# Mutating a nanobody against a Methanocorpusculum protein adenylyltransferase

The surface covered by this nanobody ran across several strands of the target and onto the neighbouring helices and loops, mixing aromatic and aliphatic side chains with charged ones. The target was a protein adenylyltransferase from Methanocorpusculum sp., possibly a single domain of it. Every structure and binding outcome described here was predicted by computation rather than measured.

Target sequence: MRDHVLSLLAEHIQEIRTRFGIDTLQLFGSVSRGEDTPLSDIDLLYTFQPGALSLEHVAGLEDYLEDLFERRVDLVSRKWINPYFRDTVLREAISV

Starting nanobody: EVQLVESGGGLVQAGGSLRLSCVASGIIRGVNFMAWYRQPPGNERDWVATILKEEIGYADSVKGRFTVSRDNAKNTLYLQMNSLEPEDTATYYCWDFRYEIWGQGTLVTVSS

The two are predicted to dock like this:
């Protein structure tokens, strides 16, 4: 699943950046670790381009990605990183 | 629209307990990617605890005294604070990682 998800994200990354104001996107969670099941969510870390912060952008991207992958996608911001978040999530994150 | 509202703060004596609530409203899909922070008077905002799905992590300064729980049916995150110390005096904020939003905060004052 990991390679398929990353390939599909790379295919669409330019549209994701321009339509939703996204700067960076990274895969984390069970899919990134190769521990996913057929029911696993796709967990993504994101940052915004300067000035692009928008709830419409986040909600729109959720809908776009859930249509693309036909499964639940969890979008999580990298802002306000804390030690717990850094130790457990950022170590496994894979850049798109 | 998405909004976080904290409540449950107040004045309490050292050794006491309080339970804070953070109610999420709008297009929120549960309270599974959230954190508690606090800002002591005149200081920076400090991390208290994080919940990521089934995983919960705590800052060393509160471990064993504070407990995070949630009720996804009510879109509510809780912070149970026991054995409060004057150093716990701060405005407490919840944060949602999915939408990059803060609540307005709830003030906790611990007197000696």

Residues are numbered sequentially along each chain, without an antibody numbering scheme. Each step mutated the current lead, the best design up to that point.

## Step 1: L52F and E100D

The binder's L52, in CDR2, lay against target F85. Its E100, in CDR3, touched target Y46 and L53 and hydrogen-bonded to S77. With L52F and E100D, the design ranked lower and was dropped. F52 additionally reached target F28 and V89, while D100 traded its old partners for W80. Either mutation could have been responsible.

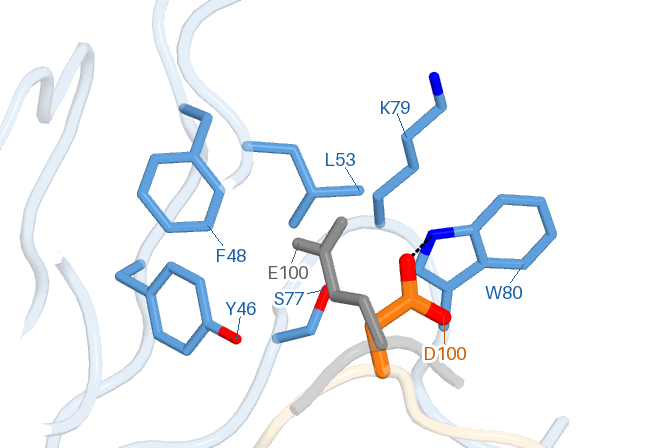
E100D near target Y46, S77 and W80, with the old side chain gray, the new one orange and target residues blue. Each close-up shows one of several predicted models, with close polar atoms joined by dashes; the text counts only contacts that most of the models share.

## Step 2: E100D

E100D alone shortened the side chain that met target Y46, L53 and S77. It was predicted to weaken binding, so the starting design remained the current lead. D100 touched only target W80, suggesting that aspartate kept the charge but lacked the reach.

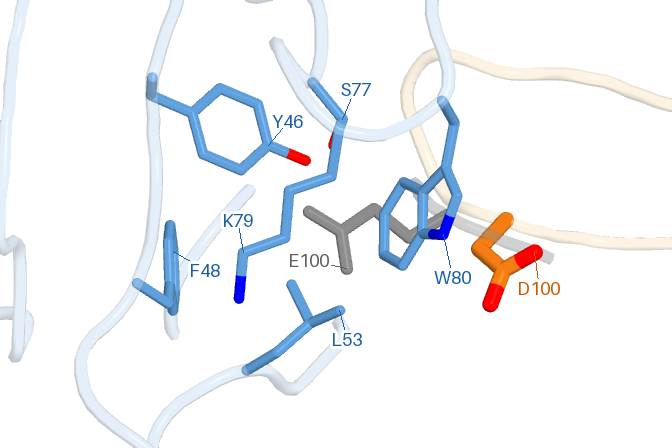
E100D beside target Y46, L53, S77 and W80.

## Step 3: G57K and Y99E

G57K replaced a CDR2 glycine that grazed target Y84, and Y99E a CDR3 tyrosine resting on target L55 and V58. The modelled interface deteriorated, and both were discarded. Neither new residue could be placed reliably, so the contacts offered no explanation, although a carboxylate would be a poor match for that hydrophobic patch.

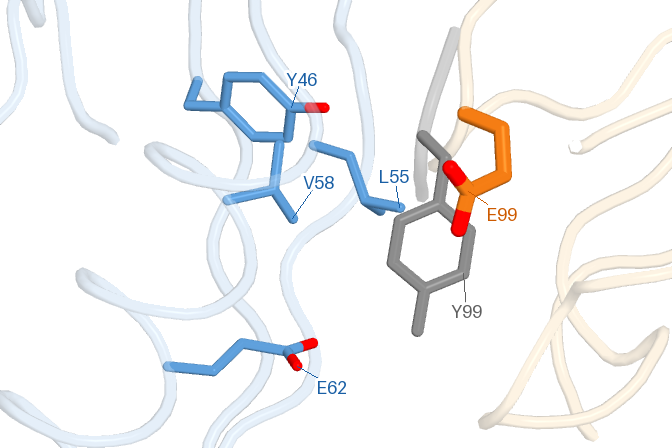
Y99E near target L55, V58 and E62.

## Step 4: T50S and E55R

In CDR2, T50 hydrogen-bonded to target N82, while E55 had no consistent partner. Together, T50S and E55R ranked higher and gave a new current lead. S50 kept the hydrogen bond, and both new residues touched target F85. The added packing may have outweighed R55's proximity to the positively charged target R33.

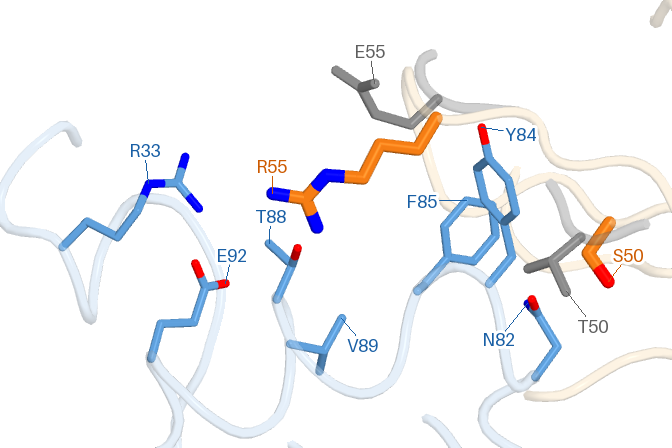
T50S and E55R among target R33, N82, F85 and E92.

## Step 5: G30N and F33Y

These CDR1 mutations replaced G30, which made no lasting contact, and F33, which sat on target D74 and V76. The variant was expected to be a weaker binder and was set aside. Y33 added hydrogen bonds to target D43 and D74, and N30 brushed R72. Elsewhere, binder V2 lost target L55 and binder E100 lost its packing against Y46, but the cause remained unclear.

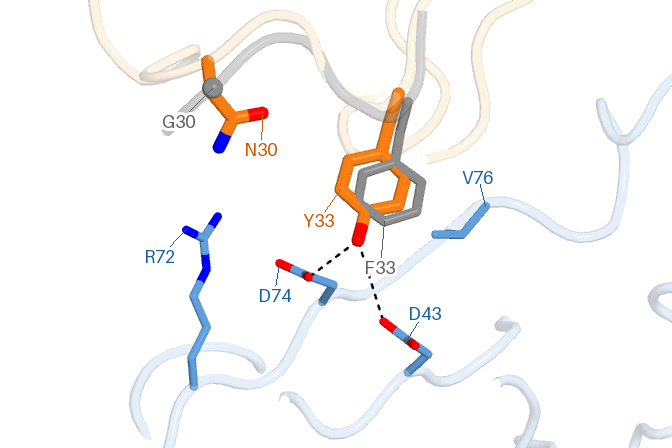
G30N and F33Y near target D43, R72, D74 and V76.

## Step 6: L52F and W95F

L52 touched target F85, and W95, in CDR3, leaned on target W80. L52F with W95F was predicted to stabilize the complex, and this design became the current lead. F52 spread across target F28, V76, F85 and V89, while F95 retained W80. Better filling of that hydrophobic hollow was a plausible reason, though neither mutation was tested alone.

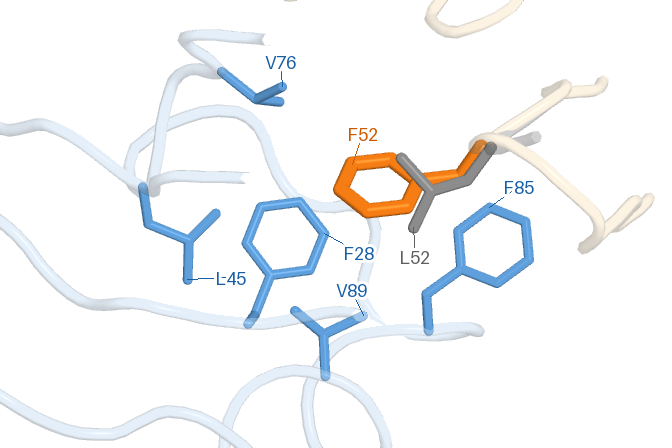
L52F among target F28, V76, F85 and V89.

## Step 7: F52T and R98K

F52T removed the ring from that hollow. R98K changed a CDR3 residue that touched target L75 and made a backbone hydrogen bond to Y46. The pair ranked far lower and was rejected. K98 kept those contacts and gained a salt bridge to target E62, but T52 reached only F85. New salt bridges apparently could not replace the lost hydrophobic packing.

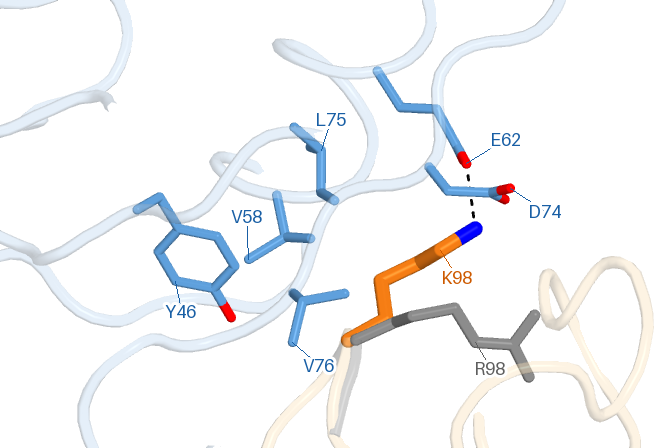
R98K near target Y46, E62 and L75.

## Step 8: R98G and Y99N

R98 met target Y46 and L75, while Y99 covered target L55 and V58 and hydrogen-bonded to E62. After R98G and Y99N, the modelled interface deteriorated sharply, leaving the current lead in place. G98 preserved only the backbone bond, and N99 merely skimmed the surface. Stripping bulk from adjacent positions probably left this patch poorly covered.

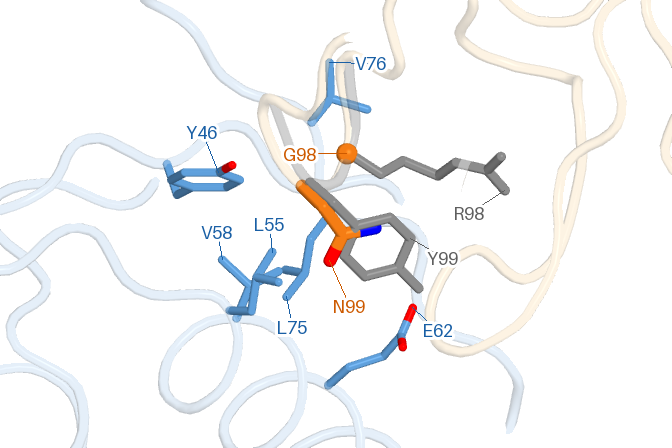
R98G and Y99N facing target Y46, L55, V58 and L75.

## Step 9: G57T and E100Q

G57 lay at the fringe of target Y84 and F85. E100 now hydrogen-bonded to target Y46, S77 and W80 and also touched L53. G57T with E100Q was predicted to weaken binding greatly and was not kept. T57 gained packing and Q100 retained the hydrogen bonds, so the contacts explained little. Losing glutamate's charge or glycine's flexibility may have mattered.

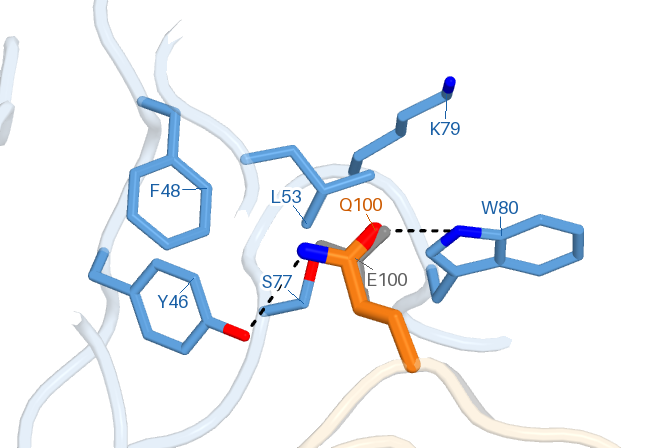
E100Q beside target Y46, S77, K79 and W80.

## Step 10: E100S

E100S put a small hydroxyl in place of the glutamate spanning target Y46, L53, S77 and W80. The result was expected to be a much weaker binder and was discarded. S100 held on to Y46 and L53 but lost S77 and W80, probably because it was too short to bridge the site.

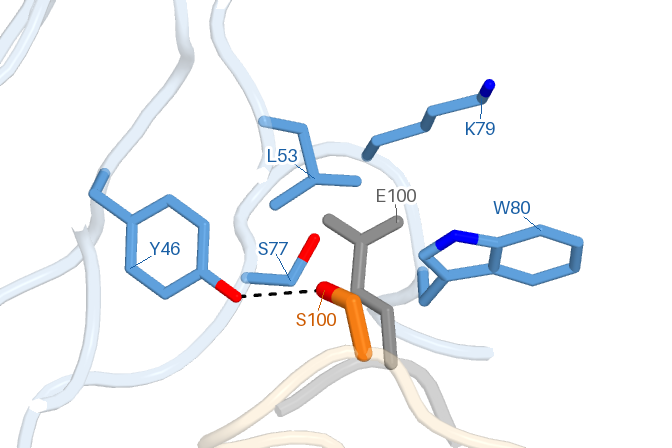
E100S near target Y46, L53, S77 and W80.

## Step 11: F33N and F95W

F33 rested on target D74 and V76, and F95 on target W80. Combining F33N with F95W was predicted to destabilize the complex severely, and neither was retained. W95 still met W80, whereas N33 hardly reached its partners. Loss of the ring at binder position 33 was a likely contributor.

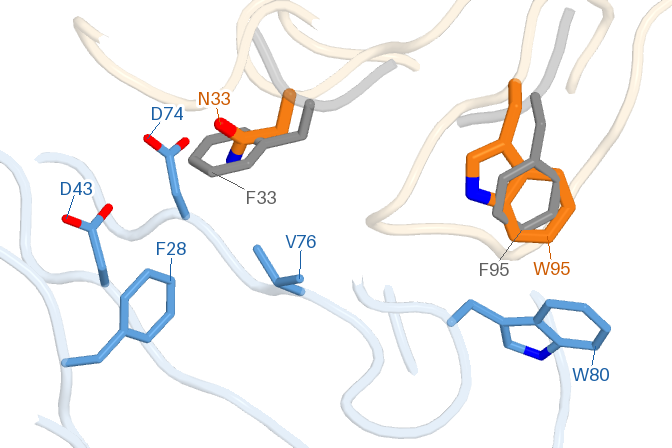
F33N and F95W near target D74, V76 and W80.

## Step 12: F33Y

F33Y, now alone, added a hydroxyl to the ring lying on target D74 and V76. The modelled interface improved, making this the current lead. Y33 kept those contacts, reached target F28 and hydrogen-bonded to D43. Tyrosine seemed to suit this boundary between hydrophobic and acidic surface. The contrast with step 5 could have reflected G30N or the intervening changes at binder positions 52 and 95.

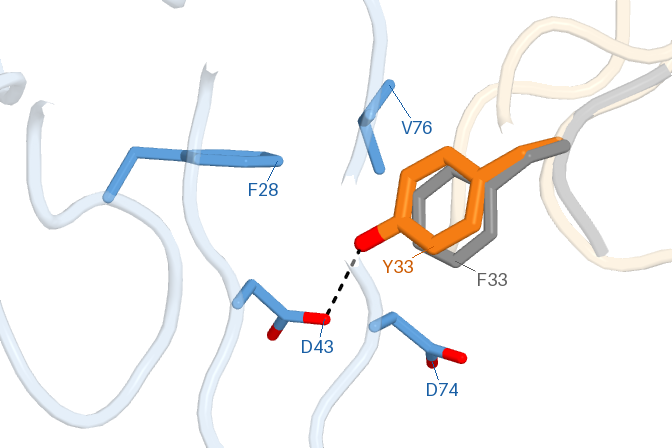
F33Y among target F28, D43, D74 and V76.

## Step 13: R55S and F95W

R55, though near target R33, now lay along F85 and V89, hydrogen-bonded to T88 and formed a salt bridge with E92. F95 touched target W80. R55S with F95W ranked lower and was dropped. W95 maintained its contact, but S55 kept only F85, suggesting that arginine's reach along the target helix was useful.

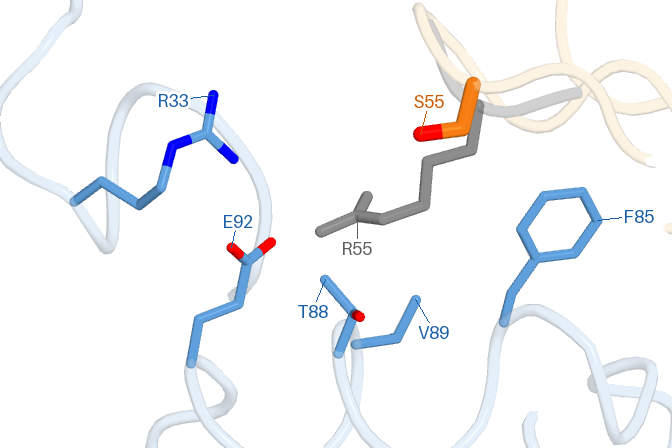
R55S near target F85, T88, V89 and E92.

## Step 14: E100Y

E100Y introduced a ring where glutamate hydrogen-bonded to target Y46, S77 and W80. A large destabilization of the complex was predicted, and the current lead stood. Y100 touched target L53 and W80 but made none of those bonds. The site appeared to need well-placed polar atoms more than bulk.

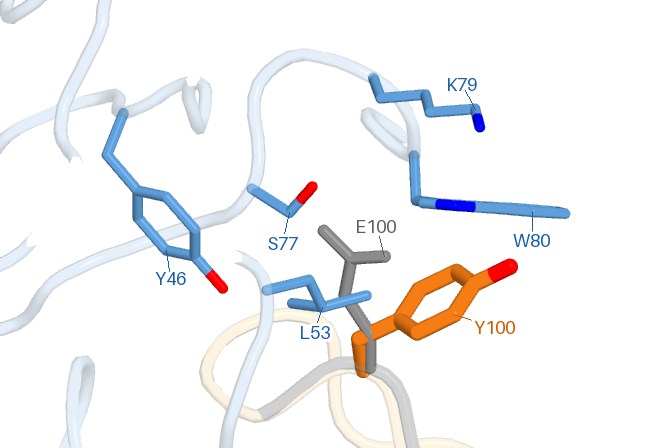
E100Y beside target Y46, L53, S77 and W80.

## Step 15: Y33M and F95W

Y33 contacted target F28, D43, D74 and V76, while F95 met target W80. The Y33M and F95W variant ranked much lower and was set aside. M33 lost F28 and the hydrogen bond to D43, again suggesting a need for a ring. W95 still touched W80, but F95W was never isolated, so its share stayed unknown.

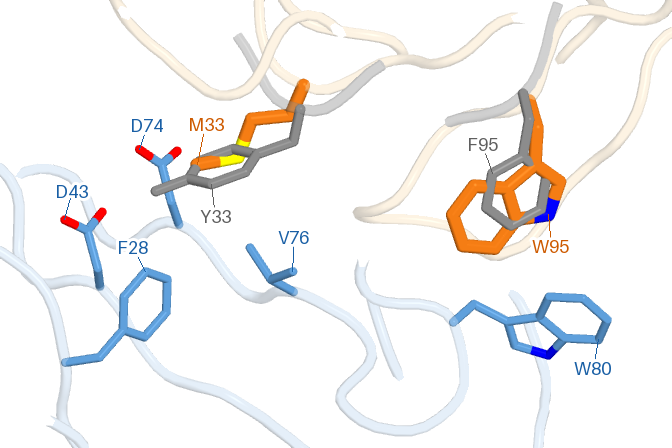
Y33M and F95W near target F28, D43, V76 and W80.

## Step 16: S50G and F52Q

S50 hydrogen-bonded to target N82 and touched F85, and F52 nestled among target F28, V76, I81, F85 and V89. S50G with F52Q was predicted to weaken binding substantially and was rejected. G50 lost the hydrogen bond and Q52 retained only F85. As in step 7, a polar residue seemed ill suited to the hollow, though the glycine may also have contributed.

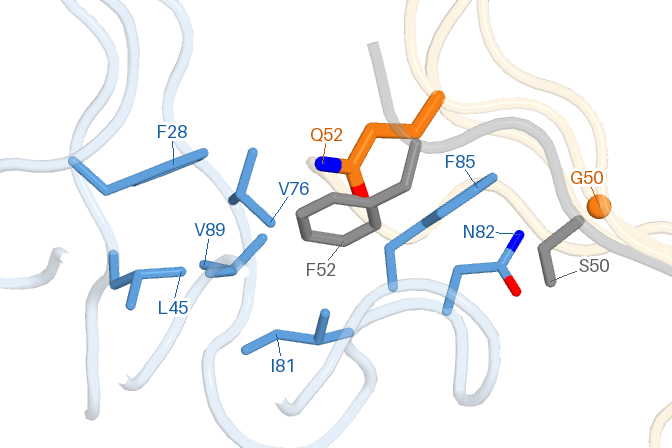
S50G and F52Q near target F28, N82, F85 and V89.

## Step 17: R29H

In CDR1, R29 formed a salt bridge with target E66 and a backbone hydrogen bond to R72, whose positive charge lay close to its own. R29H ranked about the same, so the current lead kept arginine. H29 simply rested against target R72. Relief from repulsion may have offset the lost bonds.

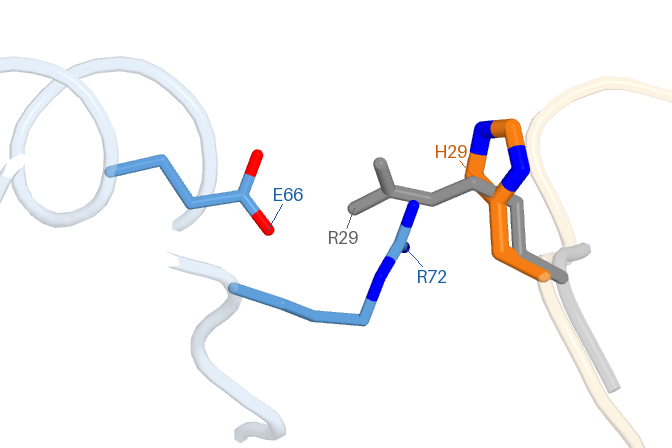
R29H near target E66 and R72.

## Step 18: R55A

R55A truncated the arginine that ran along target F85, T88 and V89 to E92. This design was expected to be a weaker binder and was not adopted. A55 touched only F85. With no second mutation involved, the result supported the inference that arginine's contacts were worth more than any repulsion from target R33.

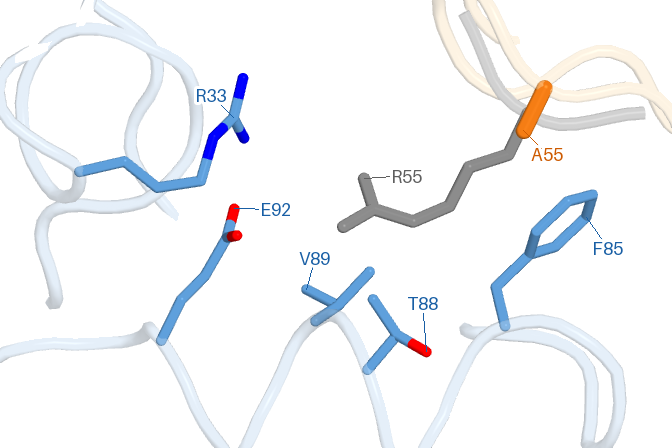
R55A near target R33, F85, T88 and E92.

## The final design

The best design came from step 12 and carried F33Y, T50S, L52F, E55R and W95F. It ranked far higher than the start, and its interface was predicted with confidence.

Final sequence: EVQLVESGGGLVQAGGSLRLSCVASGIIRGVNYMAWYRQPPGNERDWVASIFKERIGYADSVKGRFTVSRDNAKNTLYLQMNSLEPEDTATYYCFDFRYEIWGQGTLVTVSS

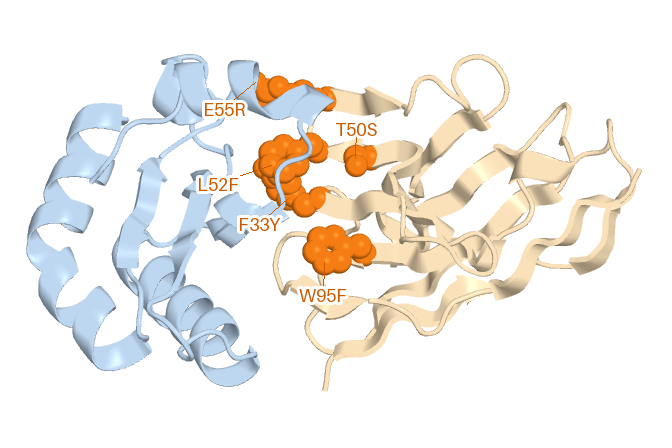
The final complex, with the target pale blue, the binder pale orange and side chains that differ from the start as orange spheres.

## What this target wants from a binder

The predictions favored aromatic rings over the hydrophobic patch around target F28, V76, F85 and V89. Phenylalanine at binder position 52 filled the hollow, and tyrosine at 33 covered its edge while bonding to target D43. Designs with polar residues at 52, or without a ring at 33, ranked far lower, although each carried a second mutation.

Long charged side chains were favored at other sites. Binder E100 linked target Y46, S77 and W80, and every design with a shorter, neutral or aromatic replacement ranked lower. Binder R55 reached target T88 and E92, which small residues could not. Binder position 29, by contrast, tolerated histidine.

The evidence was less direct for keeping binder S50 at target N82, F95 against W80, R98 against L75, Y99 over L55 and V58, and glycine at binder position 57, because these were only changed in pairs. Overall, the predictions argued against shrinking side chains that spanned the surface or giving up hydrophobic packing for extra salt bridges.